The target is an HTH arsR-type domain-containing protein from Chloroflexota.

Target sequence: MRDFVKLFKALSDETRIRILKVLLERECCVCEVMQALTISQSRASRNLGILEDAGLIKSKRDGLWIVYSIDEQRMKSYTAPLIELLRSSLVNDEMLLQDRERLSHAVRICSKAMPK

Starting minibinder sequence: NEEQREFLEALLAFLREIRSFFAAEDDEGAEDVAEALDDLIAAIERVRSEGADEDDPEEAKDKLARVFSDFIKGSDLKLLNTLYQILDSLLKRQ

The predicted pose of the binder on its target:
Amino acid sequence: MRDFVKLFKALSDETRIRILKVLLERECCVCEVMQALTISQSRASRNLGILEDAGLIKSKRDGLWIVYSIDEQRMKSYTAPLIELLRSSLVNDEMLLQDRERLSHAVRICSKAMPK
Amino acid sequence: NEEQREFLEALLAFLREIRSFFAAEDDEGAEDVAEALDDLIAAIERVRSEGADEDDPEEAKDKLARVFSDFIKGSDLKLLNTLYQILDSLLKRQ
Repeated sequence: MRDFVKLFKALSDETRIRILKVLLERECCVCEVMQALTISQSRASRNLGILEDAGLIKSKRDGLWIVYSIDEQRMKSYTAPLIELLRSSLVNDEMLLQDRERLSHAVRICSKAMPK
Repeated sequence: NEEQREFLEALLAFLREIRSFFAAEDDEGAEDVAEALDDLIAAIERVRSEGADEDDPEEAKDKLARVFSDFIKGSDLKLLNTLYQILDSLLKRQ
């Protein structure tokens, strides 16, 4: 029950849905999420943390970057249907199409504020 | 409309797995959640079957939005309110 409540709360936010839709395209660092959604670093980091705590995404170190991806290996019976629901929803949504377009041009940015 | 069919199939698959999860729980209130999900699933299946010959994708969205609205009116559980917010945002119009 508690893990399921955490999952639903993580999904009940427009910004977090946008992040998940972006991560369905490819793995991203915080700066790429910032560029795709046009949001601040603090908003991107906070929302990525909420999604990771809910088990929806995972992080790994890739050189100087922390990279986030959909956590498909942490399978519960509802995870695969949830991913498919996200893929099939909001397909023609103008905001998400703009997010995807900006993601195609997003680059990793080396910053002293980023983790080493 | 193929996009709407895929969305409804994915939605039903997700809700059935949630329903199965709560049917297996022995928490108090889990059976009430499973029953509410059964009602929601049945209502969505009805929208799918009625919309098979529908030419207007906006009408199908309106029917589904009404199903979600009716679902939340019949529920006092905080978990189901959160689920409603998720479903409403995924049905969002542009």

All structures and binding outcomes here are computed predictions, so experiments might show something different.

Q: Binder Phe14 rests against target Pro81, Leu82 and Leu85. Would p.Phe14Thr be an upgrade for binding?

A: No, a predicted downgrade, with no reliable bound pose. A small, polar side chain probably suits this hydrophobic patch poorly. The starting design remains the parent, the best design so far.

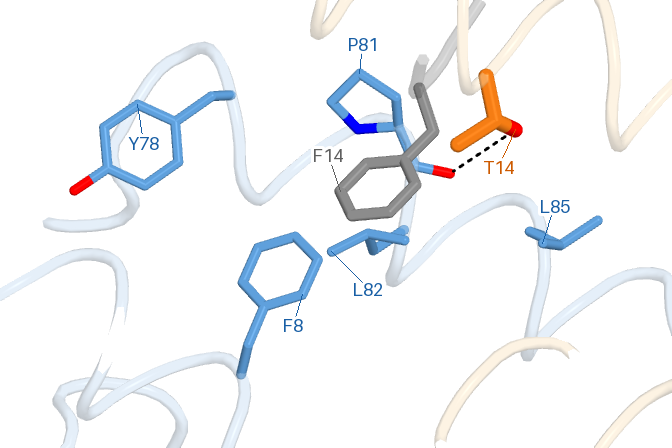
Binder p.Phe14Thr, with the old side chain gray, the new one orange, and target residues including Pro81, Leu82 and Leu85 blue. Only one of the repeated predictions is pictured each time, with dashes for its possible hydrogen bonds; the description keeps to bonds found in a majority of the models.

Q: Binder Ala13 grazes target Pro81, Glu17 hydrogen-bonds to target Ser77 and touches Tyr78, and Phe22 meets target Met1 and Phe4. Would p.Ala13Trp, p.Glu17Thr and p.Phe22Val compromise the binder's hold?

A: Yes, a looser hold is predicted. The pose is uncertain, but shortening two contacting side chains or adding tryptophan's bulk could spoil the fit.

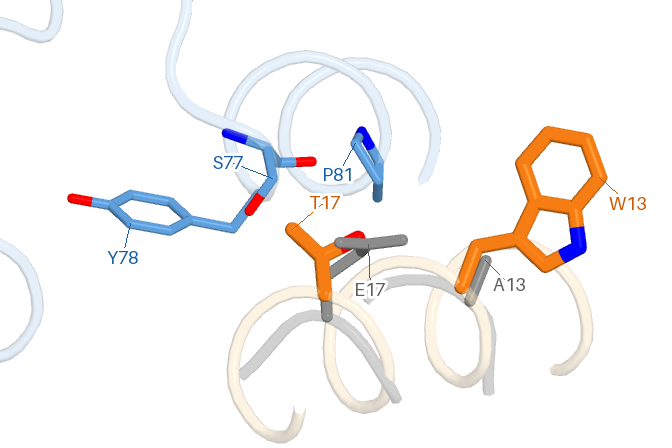
Binder p.Glu17Thr and p.Ala13Trp, overlaid on the parent's pose near target Ser77, Tyr78 and Pro81.

Q: Binder Ile86 contacts target Phe8, Leu11 and Ser12, Leu90 contacts target Ile17, Leu85 and Ser89, and Gln94 has no regular partner. Do p.Ile86Asn, p.Leu90Met and p.Gln94Glu bring stronger predicted binding?

A: No, predicted binding weakens. No dependable pose emerges, though placing polar asparagine against hydrophobic side chains is one plausible cost.

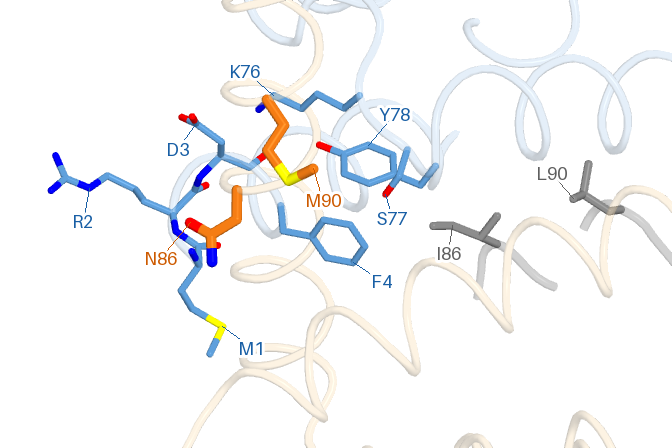
Binder p.Leu90Met and p.Ile86Asn, overlaid on the parent's pose, with target Met1, Phe4 and Tyr78 among the residues drawn.

Q: Binder Phe7 touches target Leu85 and Ser89, Phe14 covers target Pro81, Leu82 and Leu85, and Ile18 meets target Phe4 and Phe8. Would a design with p.Phe7Met, p.Phe14Tyr and p.Ile18Asn outcompete the parent?

A: No, it is predicted to lose. Its placement is unclear, but burying new polar groups on a greasy surface may be unfavorable.

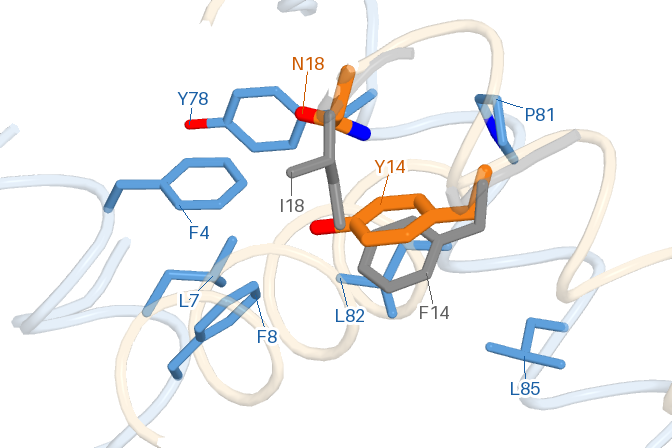
Binder p.Phe14Tyr and p.Ile18Asn, overlaid on the parent's pose near target Phe4, Phe8 and Leu82.

Q: Binder Phe22 lies against target Met1 and Phe4, while loop residue Glu25 only brushes that methionine. Would one expect poorer binding with p.Phe22Ile and p.Glu25Tyr?

A: Yes, weaker binding is predicted. Losing the ring beside target Phe4 may matter, though there is no trustworthy pose to check.

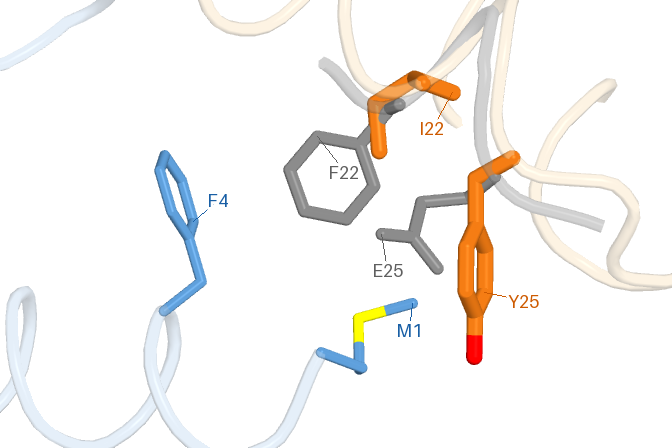
Binder p.Phe22Ile and p.Glu25Tyr, overlaid on the parent's pose near target Met1 and Phe4.

Q: Binder Glu3 hydrogen-bonds to target Asn92, Thr82 touches target Phe8 and Lys9, and Ile86 meets target Phe8, Leu11 and Ser12. What do p.Glu3Arg, p.Thr82Ala and p.Ile86Val do to binding?

A: They greatly strengthen predicted binding, and this design becomes the parent. Arg3 lies against target Val91, Ala82 keeps target Phe8, Val86 retains isoleucine's partners, and binder Phe14 gains target Tyr78. Smaller side chains may seat the helix better, but no mutation can be credited alone.

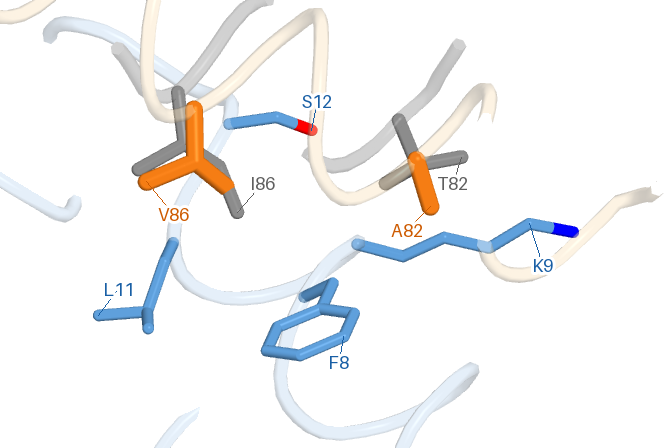
Binder p.Ile86Val and p.Thr82Ala beside target Phe8, Lys9, Leu11 and Ser12.

Q: Binder Phe14 now touches target Phe8, Tyr78, Pro81, Leu82 and Leu85, while Glu17 engages target Ser77 and Tyr78. Would p.Phe14Leu with p.Glu17Met be an upgrade?

A: No, a large predicted downgrade, without a reliable pose. Giving up both the ring's packing and glutamate's hydrogen bond to target Ser77 may be responsible.

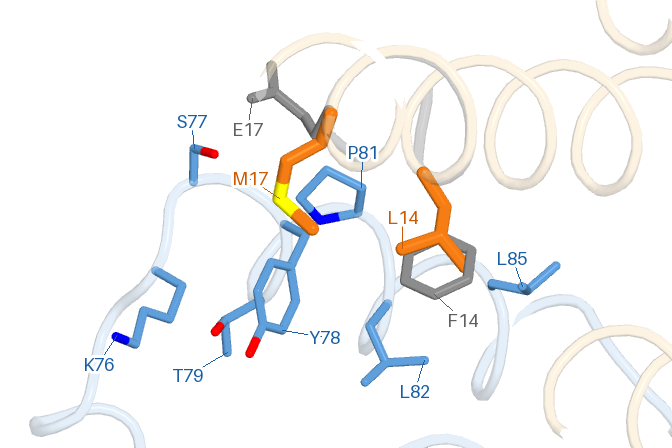
Binder p.Phe14Leu and p.Glu17Met, overlaid on the parent's pose near target Ser77, Tyr78 and Pro81.

Q: Leu79, in the binder's fourth helix, sits against target Phe4, Val5 and Phe8. Would p.Leu79Glu compromise the hold?

A: Unlikely; the hold is predicted to tighten, making this the new parent. Glu79 touches target Met1, Phe4 and Val5. Other contacts shift: binder Asp27 gains target Met1, and binder Ile18 replaces Phe14 against target Tyr78. Glutamate's carbon stem probably preserves some packing while its charged tip suits the target's amino terminus.

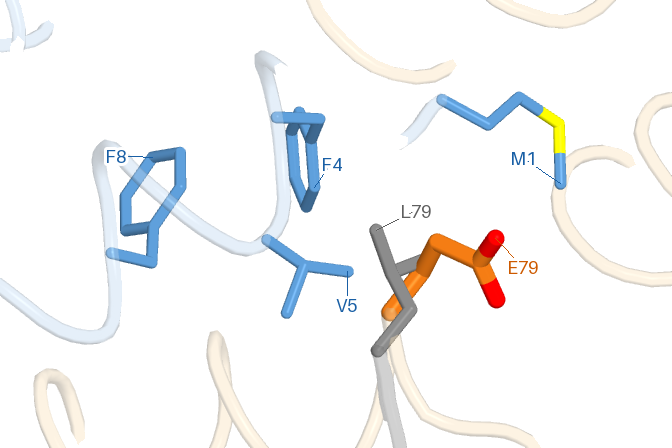
Binder p.Leu79Glu beside target Met1, Phe4, Val5 and Phe8.

Q: Binder Arg3 leans on target Val91, and Leu83 on target Phe8. Do p.Arg3Tyr and p.Leu83Gln bring stronger predicted binding than the parent's?

A: No, predicted binding weakens sharply. The pose is unresolved, but polar glutamine may be a poor neighbor for target Phe8.

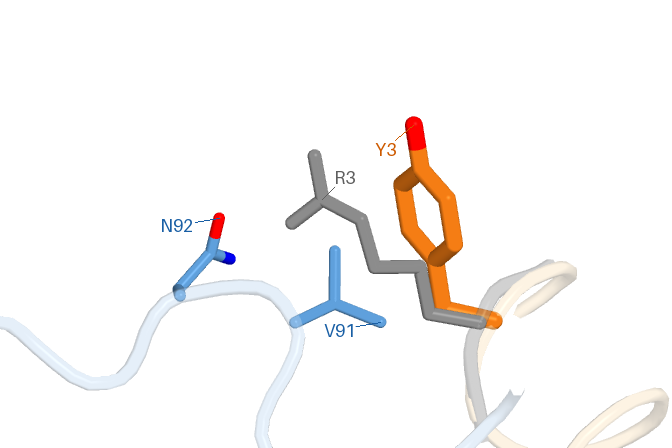
Binder p.Arg3Tyr, overlaid on the parent's pose near target Val91 and Asn92.

Q: Binder Phe7 meets target Leu85 and Ser89, Phe14 meets target Phe8, Pro81, Leu82 and Leu85, and Glu17 meets target Tyr78 and Pro81. Would a design with p.Phe7Lys, p.Phe14Thr and p.Glu17Thr outcompete the parent?

A: No, it is predicted to lose heavily, and it finds no convincing pose. Replacing two rings with polar side chains probably strips hydrophobic packing from the first helix.

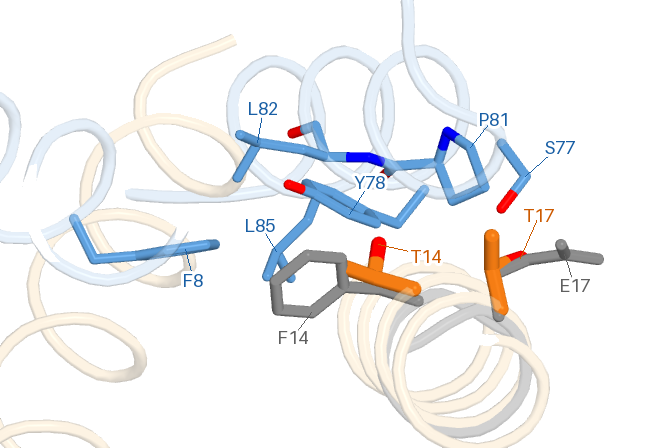
Binder p.Phe14Thr and p.Glu17Thr, overlaid on the parent's pose near target Tyr78, Pro81 and Leu85.

Q: Binder Phe14 contacts target Phe8, Pro81, Leu82 and Leu85, while binder Ser89 makes no lasting contact. Would one expect poorer binding with p.Phe14Val and p.Ser89Ile?

A: No, better binding is predicted, and both mutations are carried forward. Val14 keeps target Pro81 and Leu82, while Ile89 reaches target Ser12, Asp13 and Ile17. Valine is shaped like threonine but remains hydrophobic, and isoleucine's added packing may outweigh the lost ring. Neither mutation is tested alone.

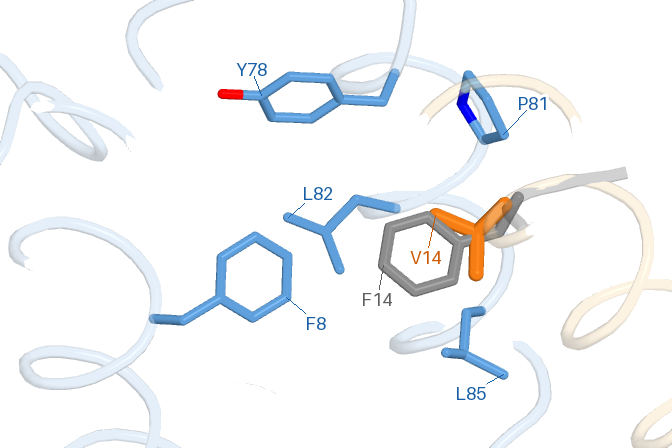
Binder p.Phe14Val beside target Phe8, Pro81, Leu82 and Leu85.

Q: Binder Phe22 touches target Met1 and Phe4, Lys78 touches target Val5, and Gln94 hydrogen-bonds to the backbone of target Leu90. What do p.Phe22Ile, p.Lys78Pro and p.Gln94Asn do to binding?

A: They weaken predicted binding. Asn94 preserves the hydrogen bond, but Ile22 loses target Phe4 and Pro78 loses target Val5. These losses, perhaps with helix strain from proline, seem to outweigh contacts gained elsewhere.

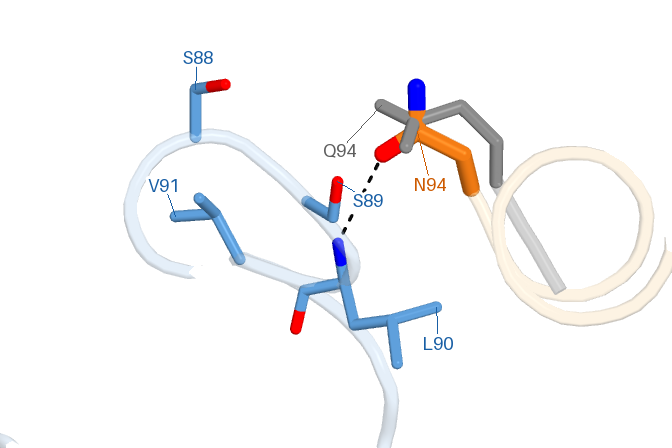
Binder p.Gln94Asn beside target Ser89, Leu90 and Val91.

Q: Binder Phe7 covers target Leu85 and Ser89, and Leu83 contacts target Phe8. Would swapping in p.Phe7Lys and p.Leu83Ile be an upgrade?

A: No, a steep predicted downgrade. Ile83 reaches target Phe4 and Phe8, but Lys7 only skims target Leu85 and Ser88. Binder Leu11 also loses target Leu85, and binder Arg93 its salt bridge to target Glu14. Poorer hydrophobic cover of that leucine is a likely cost.

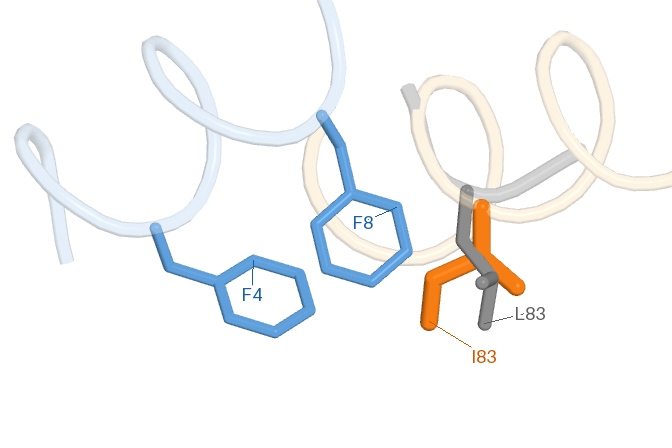
Binder p.Leu83Ile beside target Phe4 and Phe8.

Q: Binder Ile18 meets target Phe4 and Tyr78, Leu83 meets target Phe8, and Gln85 hydrogen-bonds to target Ser12. Would p.Ile18Ala, p.Leu83Ile and p.Gln85Thr compromise the hold?

A: Yes, severely, according to the prediction. Ile83 keeps its partner, but Ala18 scarcely reaches target Phe4, and Thr85 touches target Ser12 without the hydrogen bond. Both shortened side chains may lack the necessary reach.

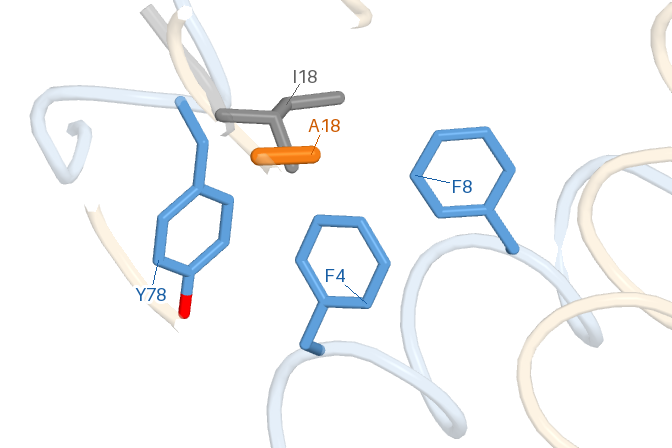
Binder p.Ile18Ala beside target Phe4, Phe8 and Tyr78.

Q: Binder Ile18 contacts target Phe4 and Tyr78, and Phe21 spans target Met1, Lys76 and Tyr78. Do p.Ile18Ala and p.Phe21Leu bring stronger predicted binding?

A: No, modelled binding is far weaker. Ala18 retains only target Phe4, and Leu21 only target Tyr78. Although binder Glu17 regains its hydrogen bond to target Ser77, the smaller pair probably underfills the space around the target's rings.

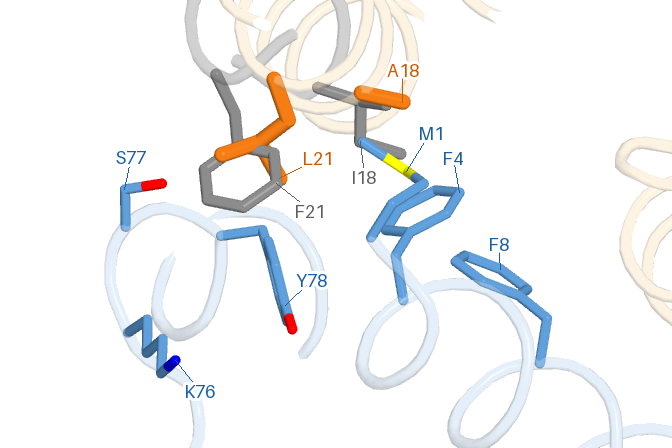
Binder p.Phe21Leu and p.Ile18Ala beside target Met1, Phe4, Lys76 and Tyr78.

Q: Binder Glu17 lies along target Tyr78 and Pro81, and Phe21 against target Met1, Lys76 and Tyr78. Would a design with p.Glu17Thr and p.Phe21Leu outcompete the parent?

A: No, it is expected to lose by a wide margin. Thr17 touches target Ser77 and Tyr78, while Leu21 again keeps only the tyrosine. This suggests the broad ring matters, though p.Phe21Leu is not isolated.

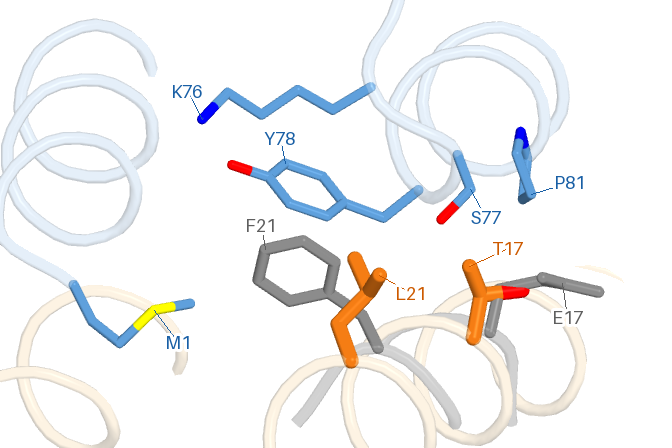
Binder p.Glu17Thr and p.Phe21Leu beside target Met1, Lys76, Tyr78 and Pro81.

Q: Binder Phe7 touches target Leu85 and Ser89, Glu17 touches target Tyr78 and Pro81, and Leu83 touches target Phe8. Would one expect poorer binding with p.Phe7Lys, p.Glu17Thr and p.Leu83Ile?

A: Yes, much weaker binding is predicted. Thr17 and Ile83 keep the old partners and add others, whereas Lys7 contacts only target Ser88. Lost packing on target Leu85 is again a plausible cause.

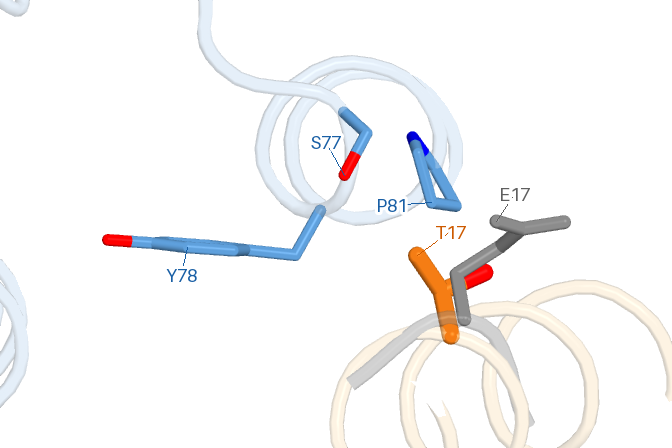
Binder p.Glu17Thr beside target Ser77, Tyr78 and Pro81.

Q: Binder Lys78 touches target Val5, and Glu79 touches target Phe4 and Val5. Glu79 and Gln94 hydrogen-bond to the target backbone at Met1 and Leu90, respectively. What do p.Lys78Arg, p.Glu79Asn and p.Gln94Leu do to binding?

A: They weaken computed binding. Asn79 rests on target Met1 and Val5, while Arg78 and Leu94 have no consistent partners. Losing both backbone hydrogen bonds may explain the decline.

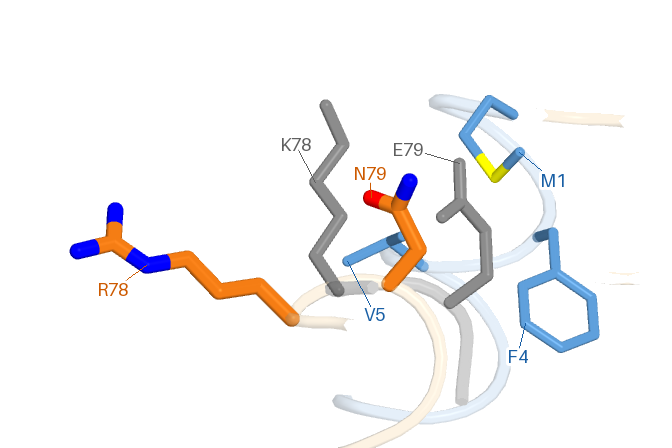
Binder p.Glu79Asn and p.Lys78Arg beside target Met1, Phe4 and Val5.

Q: Binder Arg93 forms salt bridges with target Glu14 and Asp93 and leans on target Leu90. Would p.Arg93Trp be an upgrade?

A: No, it is predicted to be more of a wash, so the parent stays. Trp93 lies against target Glu14, Ile17, Leu90 and Leu96. Broader packing apparently offsets the lost charge pairing.

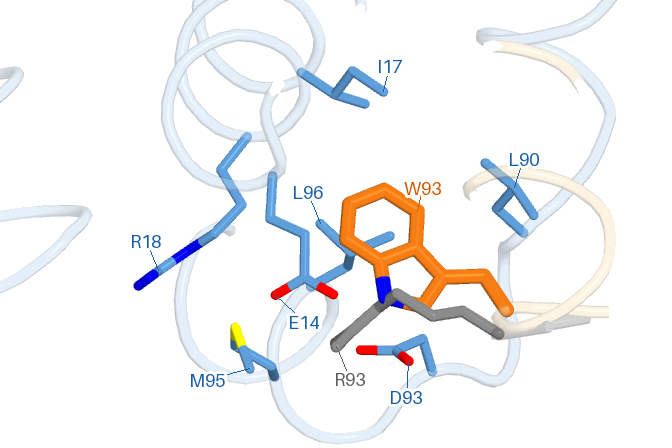
Binder p.Arg93Trp beside target Glu14, Ile17, Leu90, Asp93 and Leu96.

The best design overall carries p.Glu3Arg, p.Phe14Val, p.Leu79Glu, p.Thr82Ala, p.Ile86Val and p.Ser89Ile. It is predicted to bind far better than the starting design, with a confidently modelled interface.

Final sequence: NERQREFLEALLAVLREIRSFFAAEDDEGAEDVAEALDDLIAAIERVRSEGADEDDPEEAKDKLARVFSDFIKGSDLKELNALYQVLDILLKRQ

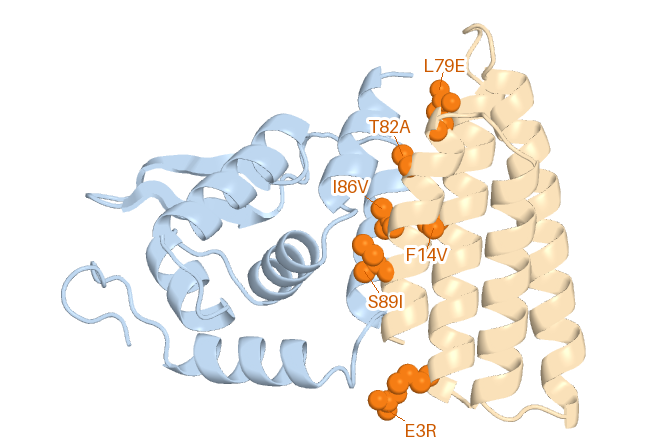
The whole final complex, with the target pale blue, the binder pale orange, and side chains that differ from the start as orange spheres.

The predictions favor a largely hydrophobic face built from the binder's first and fourth helices. On the first, they favor Phe7 and Leu11 over target Leu85, and bulky Ile18, Phe21 and Phe22 around target Met1, Phe4 and Tyr78. Binder Glu17 is best retained beside target Tyr78, although it is only ever changed alongside other residues. Position 14 appears to need a nonpolar side chain, but hydrophobicity is no guarantee: valine wins together with Ile89, while leucine loses together with Met17.

On the fourth helix, the predictions favor compact Ala82 and Val86 with Leu83 along the target's Val5 to Ser12 stretch, and Ile89 reaching target Ile17. Polar binder residues suit the edges: Glu79 at the target's amino terminus, Gln85 at target Ser12, and Gln94 at the backbone of target Leu90. Binder position 93 accepts either arginine's salt bridges or tryptophan's packing.

The predictions disfavor designs that put polar or charged side chains at binder positions 7, 14, 18, 83 or 86, shrink those at 18, 21 or 22, or give up the edge hydrogen bonds. Most of these preferences are inferred from combined mutations; only p.Phe14Thr, p.Leu79Glu and p.Arg93Trp are tested alone.